A tyrosine on a helix of the target meets all three binding loops of the starting nanobody, offering an aromatic ring to pack against and a backbone to hydrogen-bond with. The target is the anaerobic benzoate catabolism transcriptional regulator from Bacillota, or possibly one domain of it.

Target sequence: MEKYANDLKKLGNNIRLHRERAGLSQEALGFKADLHRTYISQLELGQRNPSYTTLCKLANALNVSIYNLIGK

Starting nanobody: EVQLVESGGGLVQPGGSLRLSCAASGFTLRINGIIGWVRRAPGKGEELVARIISFVGMTSYADSVKGRFTISADISKNTAYLQMNSLRVEDTAVYYCAKSEEIFPMSAGDFDYWGQGTLVTVSS

Modelled complex:
């Protein structure tokens, strides 16, 4: 089950990478994705396991595909 | 509505193989295929043995079955599979196909929709 914790860390790192590339603060991304800034901070730290729907909202707000957020 | 129908259970000798199927409806594996196989042995709790995120092809396995079990999906048939090789008596359980709303389900408690289960008995 430690493998699953690594998946959340990779997801969080990818969210942060694309947010920073888009020039968005965590607050600005939260506004675009209809999510609280605190939730985004927790996602980027690998502390939250988002729903599929939440991940779609993030991908849309970042103008990327879900595939860019999941995985390596 | 999400439905999951398992098949392929039965009696098999130790060292044998069995392939379980999970026909999905109410969603597509191409888009939202976060599927797990969970087993319940008599008098024991639930164990997530395999998980697939079918639309990205990511799989993971419990240490108890790693190297022996393989989870896969056939997108065109909207069906997930569990190939069970080198079966042991301790693999005897009811096997459930389950779907999660979370991207990375980590335990049986992270699954939201369940099939009716299929019995696998490994015995001489």
């Amino acid at each position: 089950m430690e493998k699953y914790a690594n998946d959340l860390k990779k997801l969080g790192n990818n969210i942060r990478l694309h947010r920073e590339r888009a020039g968005l603060s965590q607050e600005a991304l939260g506004f675009k994705a209809d999510l609280h800034r605190t939730y985004i901070s927790q996602l980027e730290l690998g502390q939250r396991n988002p729903s599929y729907t939440t991940l779609c909202k993030l991908a849309n707000a970042l103008n990327v595909s879900i595939y860019n957020l999941i995985g390596k | 509505e999400v439905q999951l129908v398992e098949s392929g259970g039965g009696l098999v000798q130790p060292g044998g193989s069995l392939r379980l199927s999970c026909a999905a409806s109410g969603f597509t594996l191409r888009i939202n295929g976060i599927i797990g196989w969970v087993r319940r042995a008599p008098g024991k709790g639930e164990e997530l043995v395999a998980r697939i995120i079918s639309f990205v092809g990511m799989t993971s396995y419990a240490d108890s079955v790693k190297g022996r079990f393989t989870i896969s999906a056939d997108i065109s048939k909207n069906t997930a599979y569990l190939q069970m090789n080198s079966l042991r008596v301790e693999d005897t359980a009811v096997y459930y196909c389950a779907k999660s709303e979370e991207i990375f389900p980590m335990s049986a408690g992270d699954f939201d929709y369940w099939g009716q289960g299929t019995l696998v008995t490994v015995s001489s």

Numbering is sequential along each chain, making that tyrosine Y52, and all edits are to the binder. Every structure is computed, and every outcome reflects a model's assessment of the interface rather than a measurement. The reference is the best design so far, initially the starting nanobody.

Trial 1 makes E101S+F104Y+P105L in CDR3. E101 pairs its backbone with target Y52, F104 lies against target D7, L8 and L11, and P105 grazes target Y4 and N49. The mutant is expected to bind less tightly than the reference. It has no reliable placement, but a hydroxyl near leucines or the loss of proline's rigidity could be responsible.

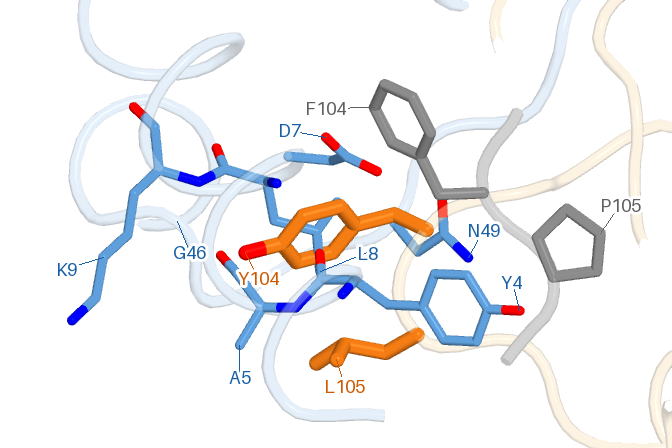
F104Y and P105L overlaid on the reference pose near target Y4, D7 and L8, with old side chains gray, new ones orange and target residues blue. Here and below, any dashes link polar atoms that lie close in one sampled model; the text goes by what most predictions agree on, which may be fewer bonds.

Trial 2 makes I31P+E102M+M106L. I31 in CDR1 contacts target Y52, E102 hydrogen-bonds to target N49, and M106 touches target Y4 and L8. The combination appears neutral for predicted binding and is not kept. P31 and M102 retain their packing but lose hydrogen bonds, L106 trades target L8 for M1, and I103 gains target S51. Gains and losses may cancel.

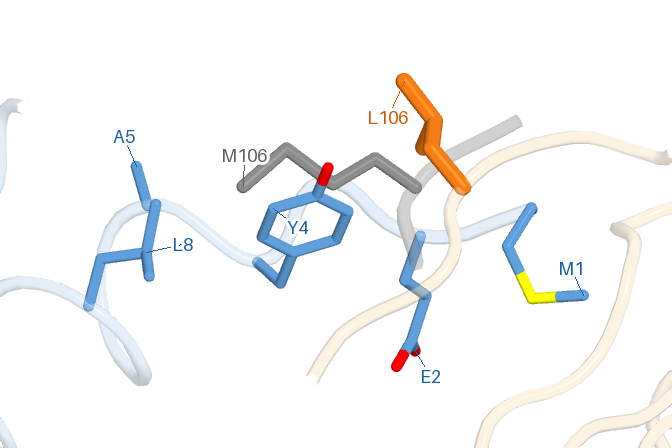
M106L beside target M1, Y4 and L8.

Trial 3 makes F55W+E102N+I103R. F55 in CDR2 rests on target Y52 and Y67, E102 on target N49, and I103 among target Y52, L55 and I70. With these edits, the binder is predicted to bind far more weakly. Its position is uncertain, though placing a charge in isoleucine's nonpolar surroundings is probably costly.

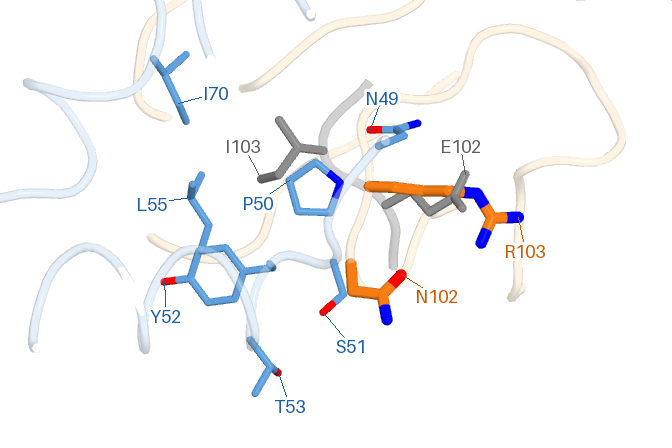
I103R and E102N overlaid on the reference pose near target N49, Y52 and L55.

Trial 4 makes N32D+F104E+M106Y. N32 in CDR1 touches target Y52, while F104 and M106 share target L8. The computed effect on binding is strongly unfavorable. No dependable complex emerges, but glutamate would plausibly suit neither the target's leucines nor its acidic D7.

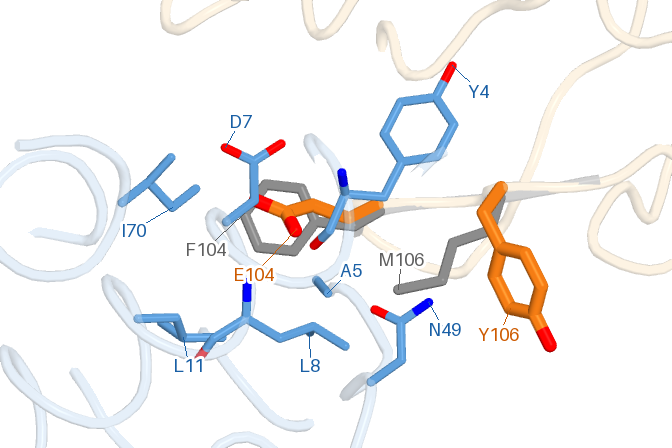
F104E and M106Y overlaid on the reference pose near target Y4, D7 and L8.

Trial 5 makes I31Y+I103Y+F104T, replacing two isoleucines on target Y52 and the ring on target L8 and L11. Modeling suggests much looser binding, without settling on an arrangement. The tyrosines may crowd the site while threonine underfills it.

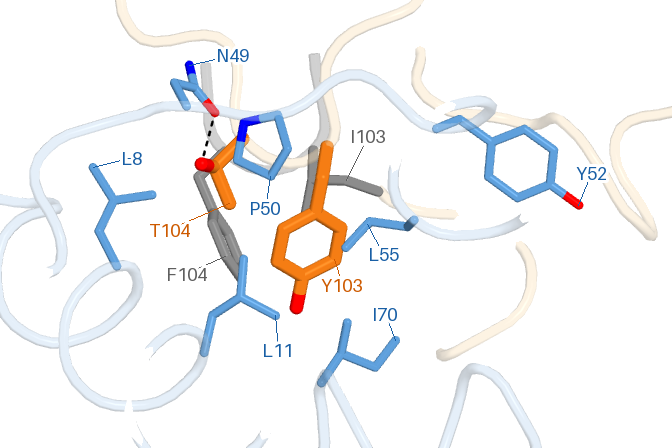
I103Y and F104T among target L8, L11, Y52 and L55.

Trial 6 makes I31P+N32D+M106F, changing both CDR1 contacts with target Y52 and the methionine on target Y4 and L8. The mutant is expected to bind less tightly, and its contacts are unresolved. Since I31P was tolerated in trial 2, suspicion falls on the other edits.

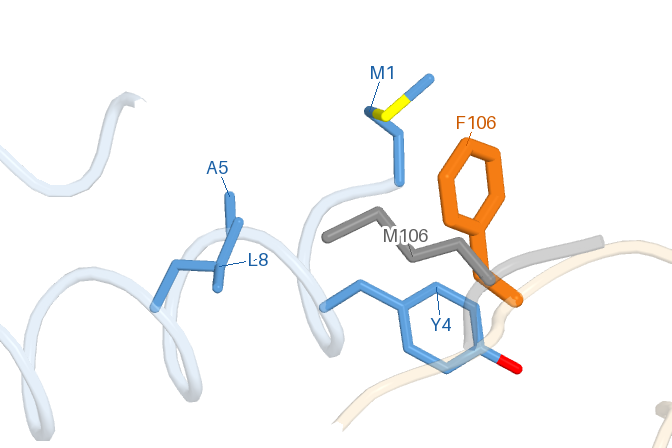
M106F beside target M1, Y4 and L8.

Trial 7 makes N32F+R51L+F55I. N32 and F55 touch target Y52, while R51 in CDR2 lies on target Y4 and forms a salt bridge with target D7. The set appears to compromise predicted binding. Without a trustworthy structure, the lost charge cannot be separated from altered packing.

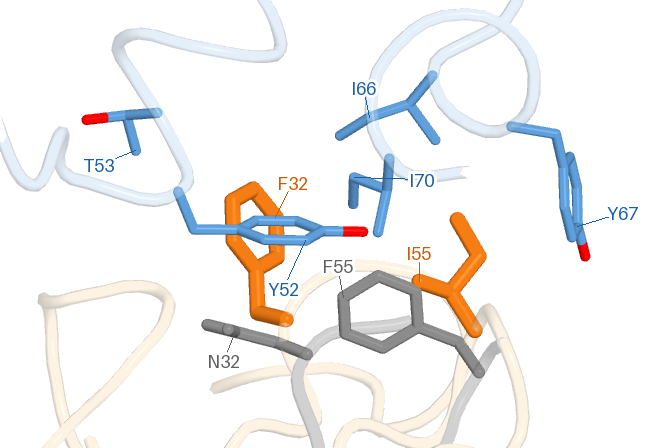
F55I and N32F near target Y52, I66 and Y67.

Trial 8 makes F104T alone, removing the ring that lies against target D7, L8 and L11. With this edit, the binder is predicted to hold the target less firmly. The new geometry is uncertain, but the loss belongs to this position: a small polar side chain probably cannot cover the leucine patch.

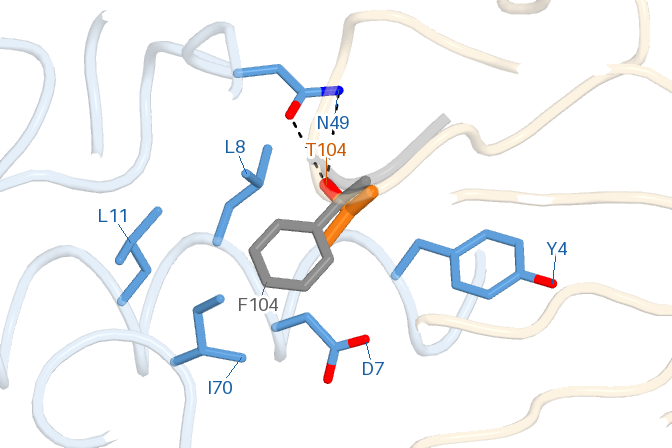
F104T facing target D7, L8 and L11.

Trial 9 makes R51L+F55I+P105L. R51 pairs with target D7, F55 touches target Y52 and Y67, and P105 skims target Y4. The computed effect on binding is unfavorable, with no secure placement. Each edit has already appeared in a losing combination, so none can be singled out.

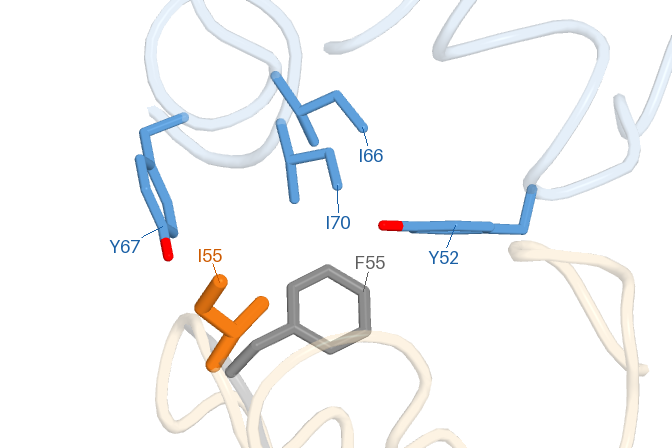
F55I overlaid on the reference pose near target Y52, Y67 and I70.

Trial 10 makes R51M+F55P+F104N, at residues touching target D7, Y67 and L8, respectively. Modeling suggests a large loss of affinity. The contacts cannot be read reliably, but asparagine may share threonine's shortcomings at 104, and proline may distort CDR2.

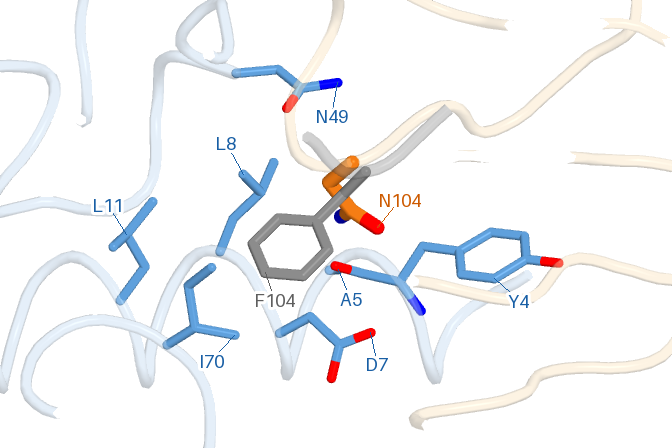
F104N overlaid on the reference pose near target D7, L8 and L11.

Trial 11, still built on the starting nanobody, makes I31L+R51A+E102R. The old residues engage target Y52, D7 and N49, respectively. The mutant is expected to bind more tightly and becomes the reference. L31 keeps the backbone hydrogen bond to target Y52, while A51 and R102 make only glancing contact. I103 gains target S51, and F104 exchanges target L11 for Y4. The salt bridge seems dispensable here, although the contacts do not clearly explain the gain.

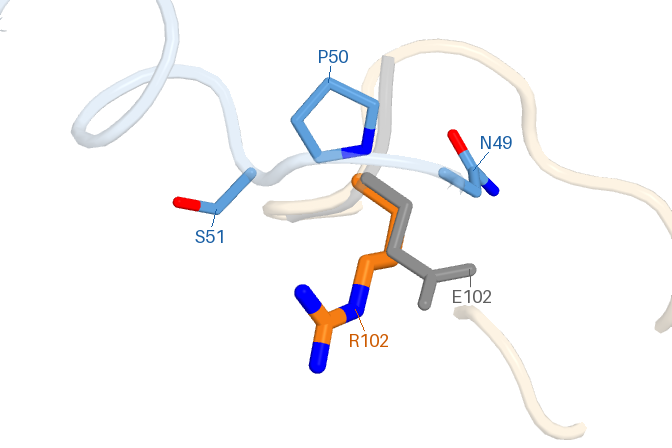
E102R beside target N49, P50 and S51.

Trial 12 makes A108V, at a CDR3 position with no lasting target contact. The edit appears to boost predicted binding and is carried forward. V108 also stays off the target, but binder K66 gains a salt bridge with target E2, and R102 settles against target N49. The effect is presumably indirect, perhaps through loop shape.

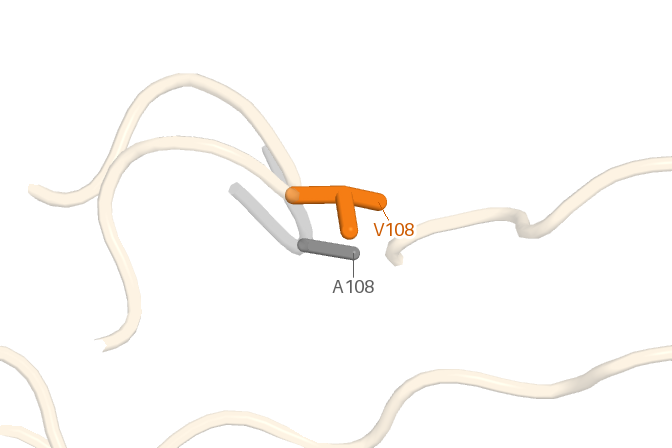
A108V, with no target residue near enough to draw.

Trial 13 makes E101Y+F104H+P105R. E101 pairs with the backbone of target Y52, F104 covers target Y4, D7 and L8, and P105 touches target Y4. With these edits, the binder is predicted to bind far less well. No convincing pose results, though histidine's polarity may be a poor match for phenylalanine's site.

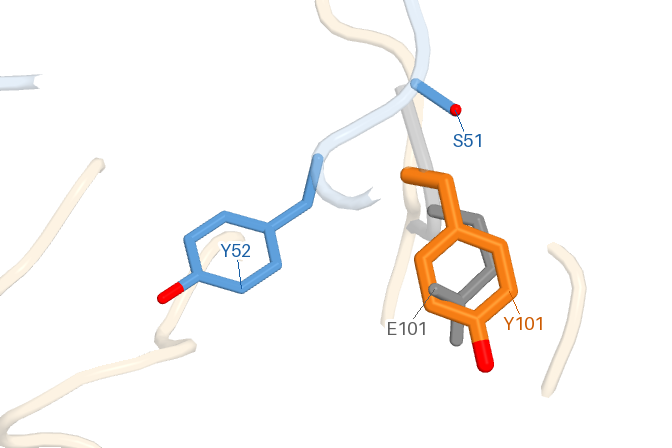
E101Y overlaid on the reference pose beside target S51 and Y52.

Trial 14 makes N32D alone, at a residue resting on target Y52. The computed effect on binding is unfavorable. D32 keeps that contact, but packing is lost between F55 and target Y67, and between K66 and target E2. Because aspartate resembles asparagine in shape, its charge or missing amide donor is the likely cause.

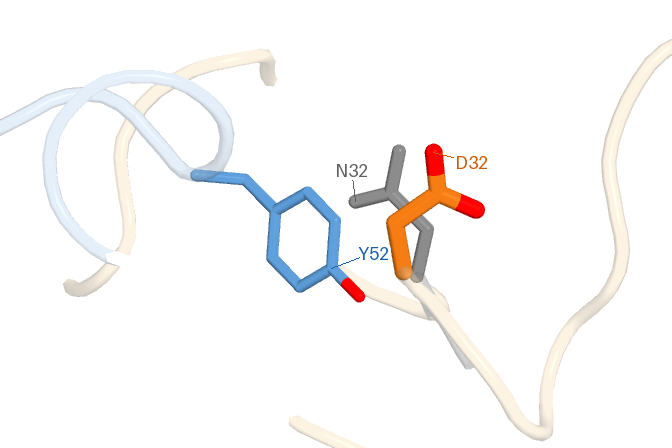
N32D against target Y52.

Trial 15 makes L31P+F55L+M106W. The L31 backbone bonds to target Y52, F55 touches target Y52, I66 and Y67, and M106 touches target Y4, L8 and N49. The modeled complex suggests tighter binding, and this becomes the reference. P31 now lies on target Y52 and I66, binder L55 on target I66, Y67 and I70, and W106 across target M1, K3 and Y4. New hydrogen bonds join S60 to target K3 and the P105 backbone to target Y4, while some framework contacts disappear. A better fit on either patch could explain the gain.

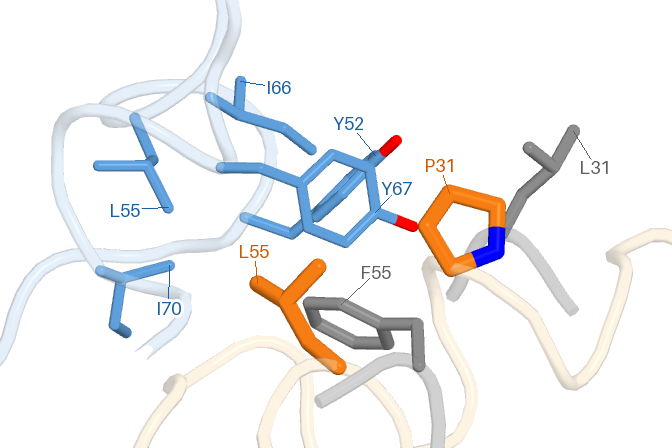
F55L and L31P among target Y52, I66, Y67 and I70.

Trial 16 makes L55F+E101D+W106F. Binder L55 covers target I66, Y67 and I70, E101 pairs with target Y52, and W106 covers the target's N-terminus. The mutant is expected to bind far less tightly. F55 and D101 keep the same partners, but F106 shifts to target Y4, L8 and N49, and both hydrogen bonds gained in trial 15 vanish. That shift may contribute, yet it hardly explains so large a loss, since M106 had the same partners.

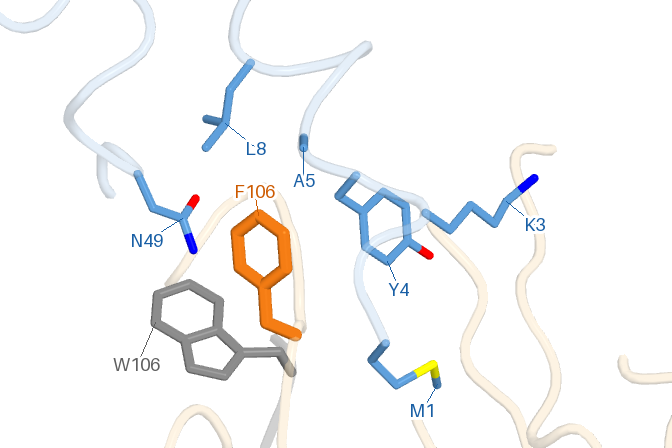
W106F near target M1, K3, Y4 and L8.

Trial 17 makes A51S+V56L+D110L. V56 in CDR2 touches target I70, while A51 and the CDR3 residue D110 have no persistent contact. The set appears to improve predicted binding and is kept. L56 reaches target I70 and G71, binder S51 brushes target Y4, and L110 brushes target N49. P105 swaps its hydrogen bond to target Y4 for packing. Leucine's longer reach at 56 may help, but its contribution is not isolated.

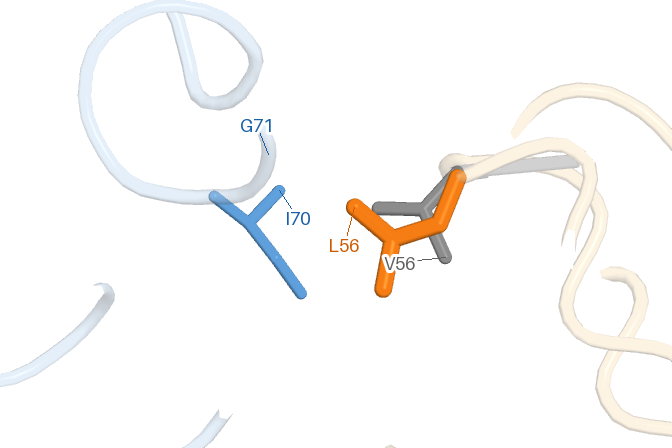
V56L beside target I70 and G71.

This design is the best overall, with predicted binding far better than at the start. It carries I31P+R51S+F55L+V56L+E102R+M106W+A108V+D110L.

Final sequence: EVQLVESGGGLVQPGGSLRLSCAASGFTLRPNGIIGWVRRAPGKGEELVASIISLLGMTSYADSVKGRFTISADISKNTAYLQMNSLRVEDTAVYYCAKSERIFPWSVGLFDYWGQGTLVTVSS

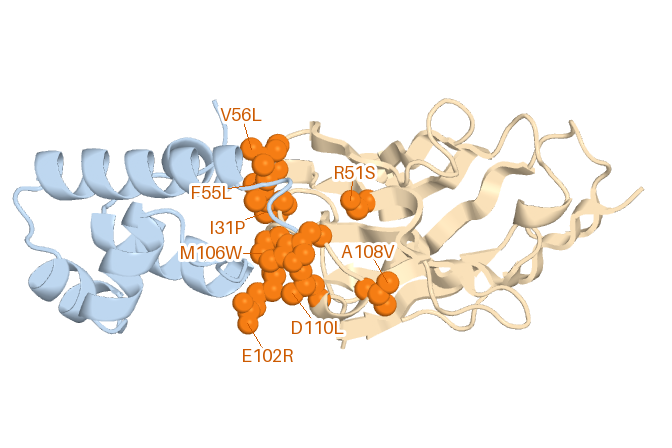
The final complex, with the target pale blue, the binder pale orange and side chains changed from the start as orange spheres.

Against this target, the predictions favor a CDR3 whose residues 101 to 104 hydrogen-bond along target N49, P50 and Y52, largely through backbone. They retain nonpolar I103 against target P50 to Y52, F104 against target Y4, D7 and L8, and the flanking E101 and P105. Around this core they favor valine at 108 and, on evidence from combined edits only, proline at 31 and leucines at 55 and 56 for the target's nonpolar I66, Y67 and I70, tryptophan at 106 for its N-terminus, arginine at 102 and a small residue at 51.

The predictions argue most directly against threonine at 104 and aspartate in place of N32. Other polar replacements at 104, arginine or tyrosine at 103, and any change at 101 or 105 also look unfavorable, although each appears only alongside other edits.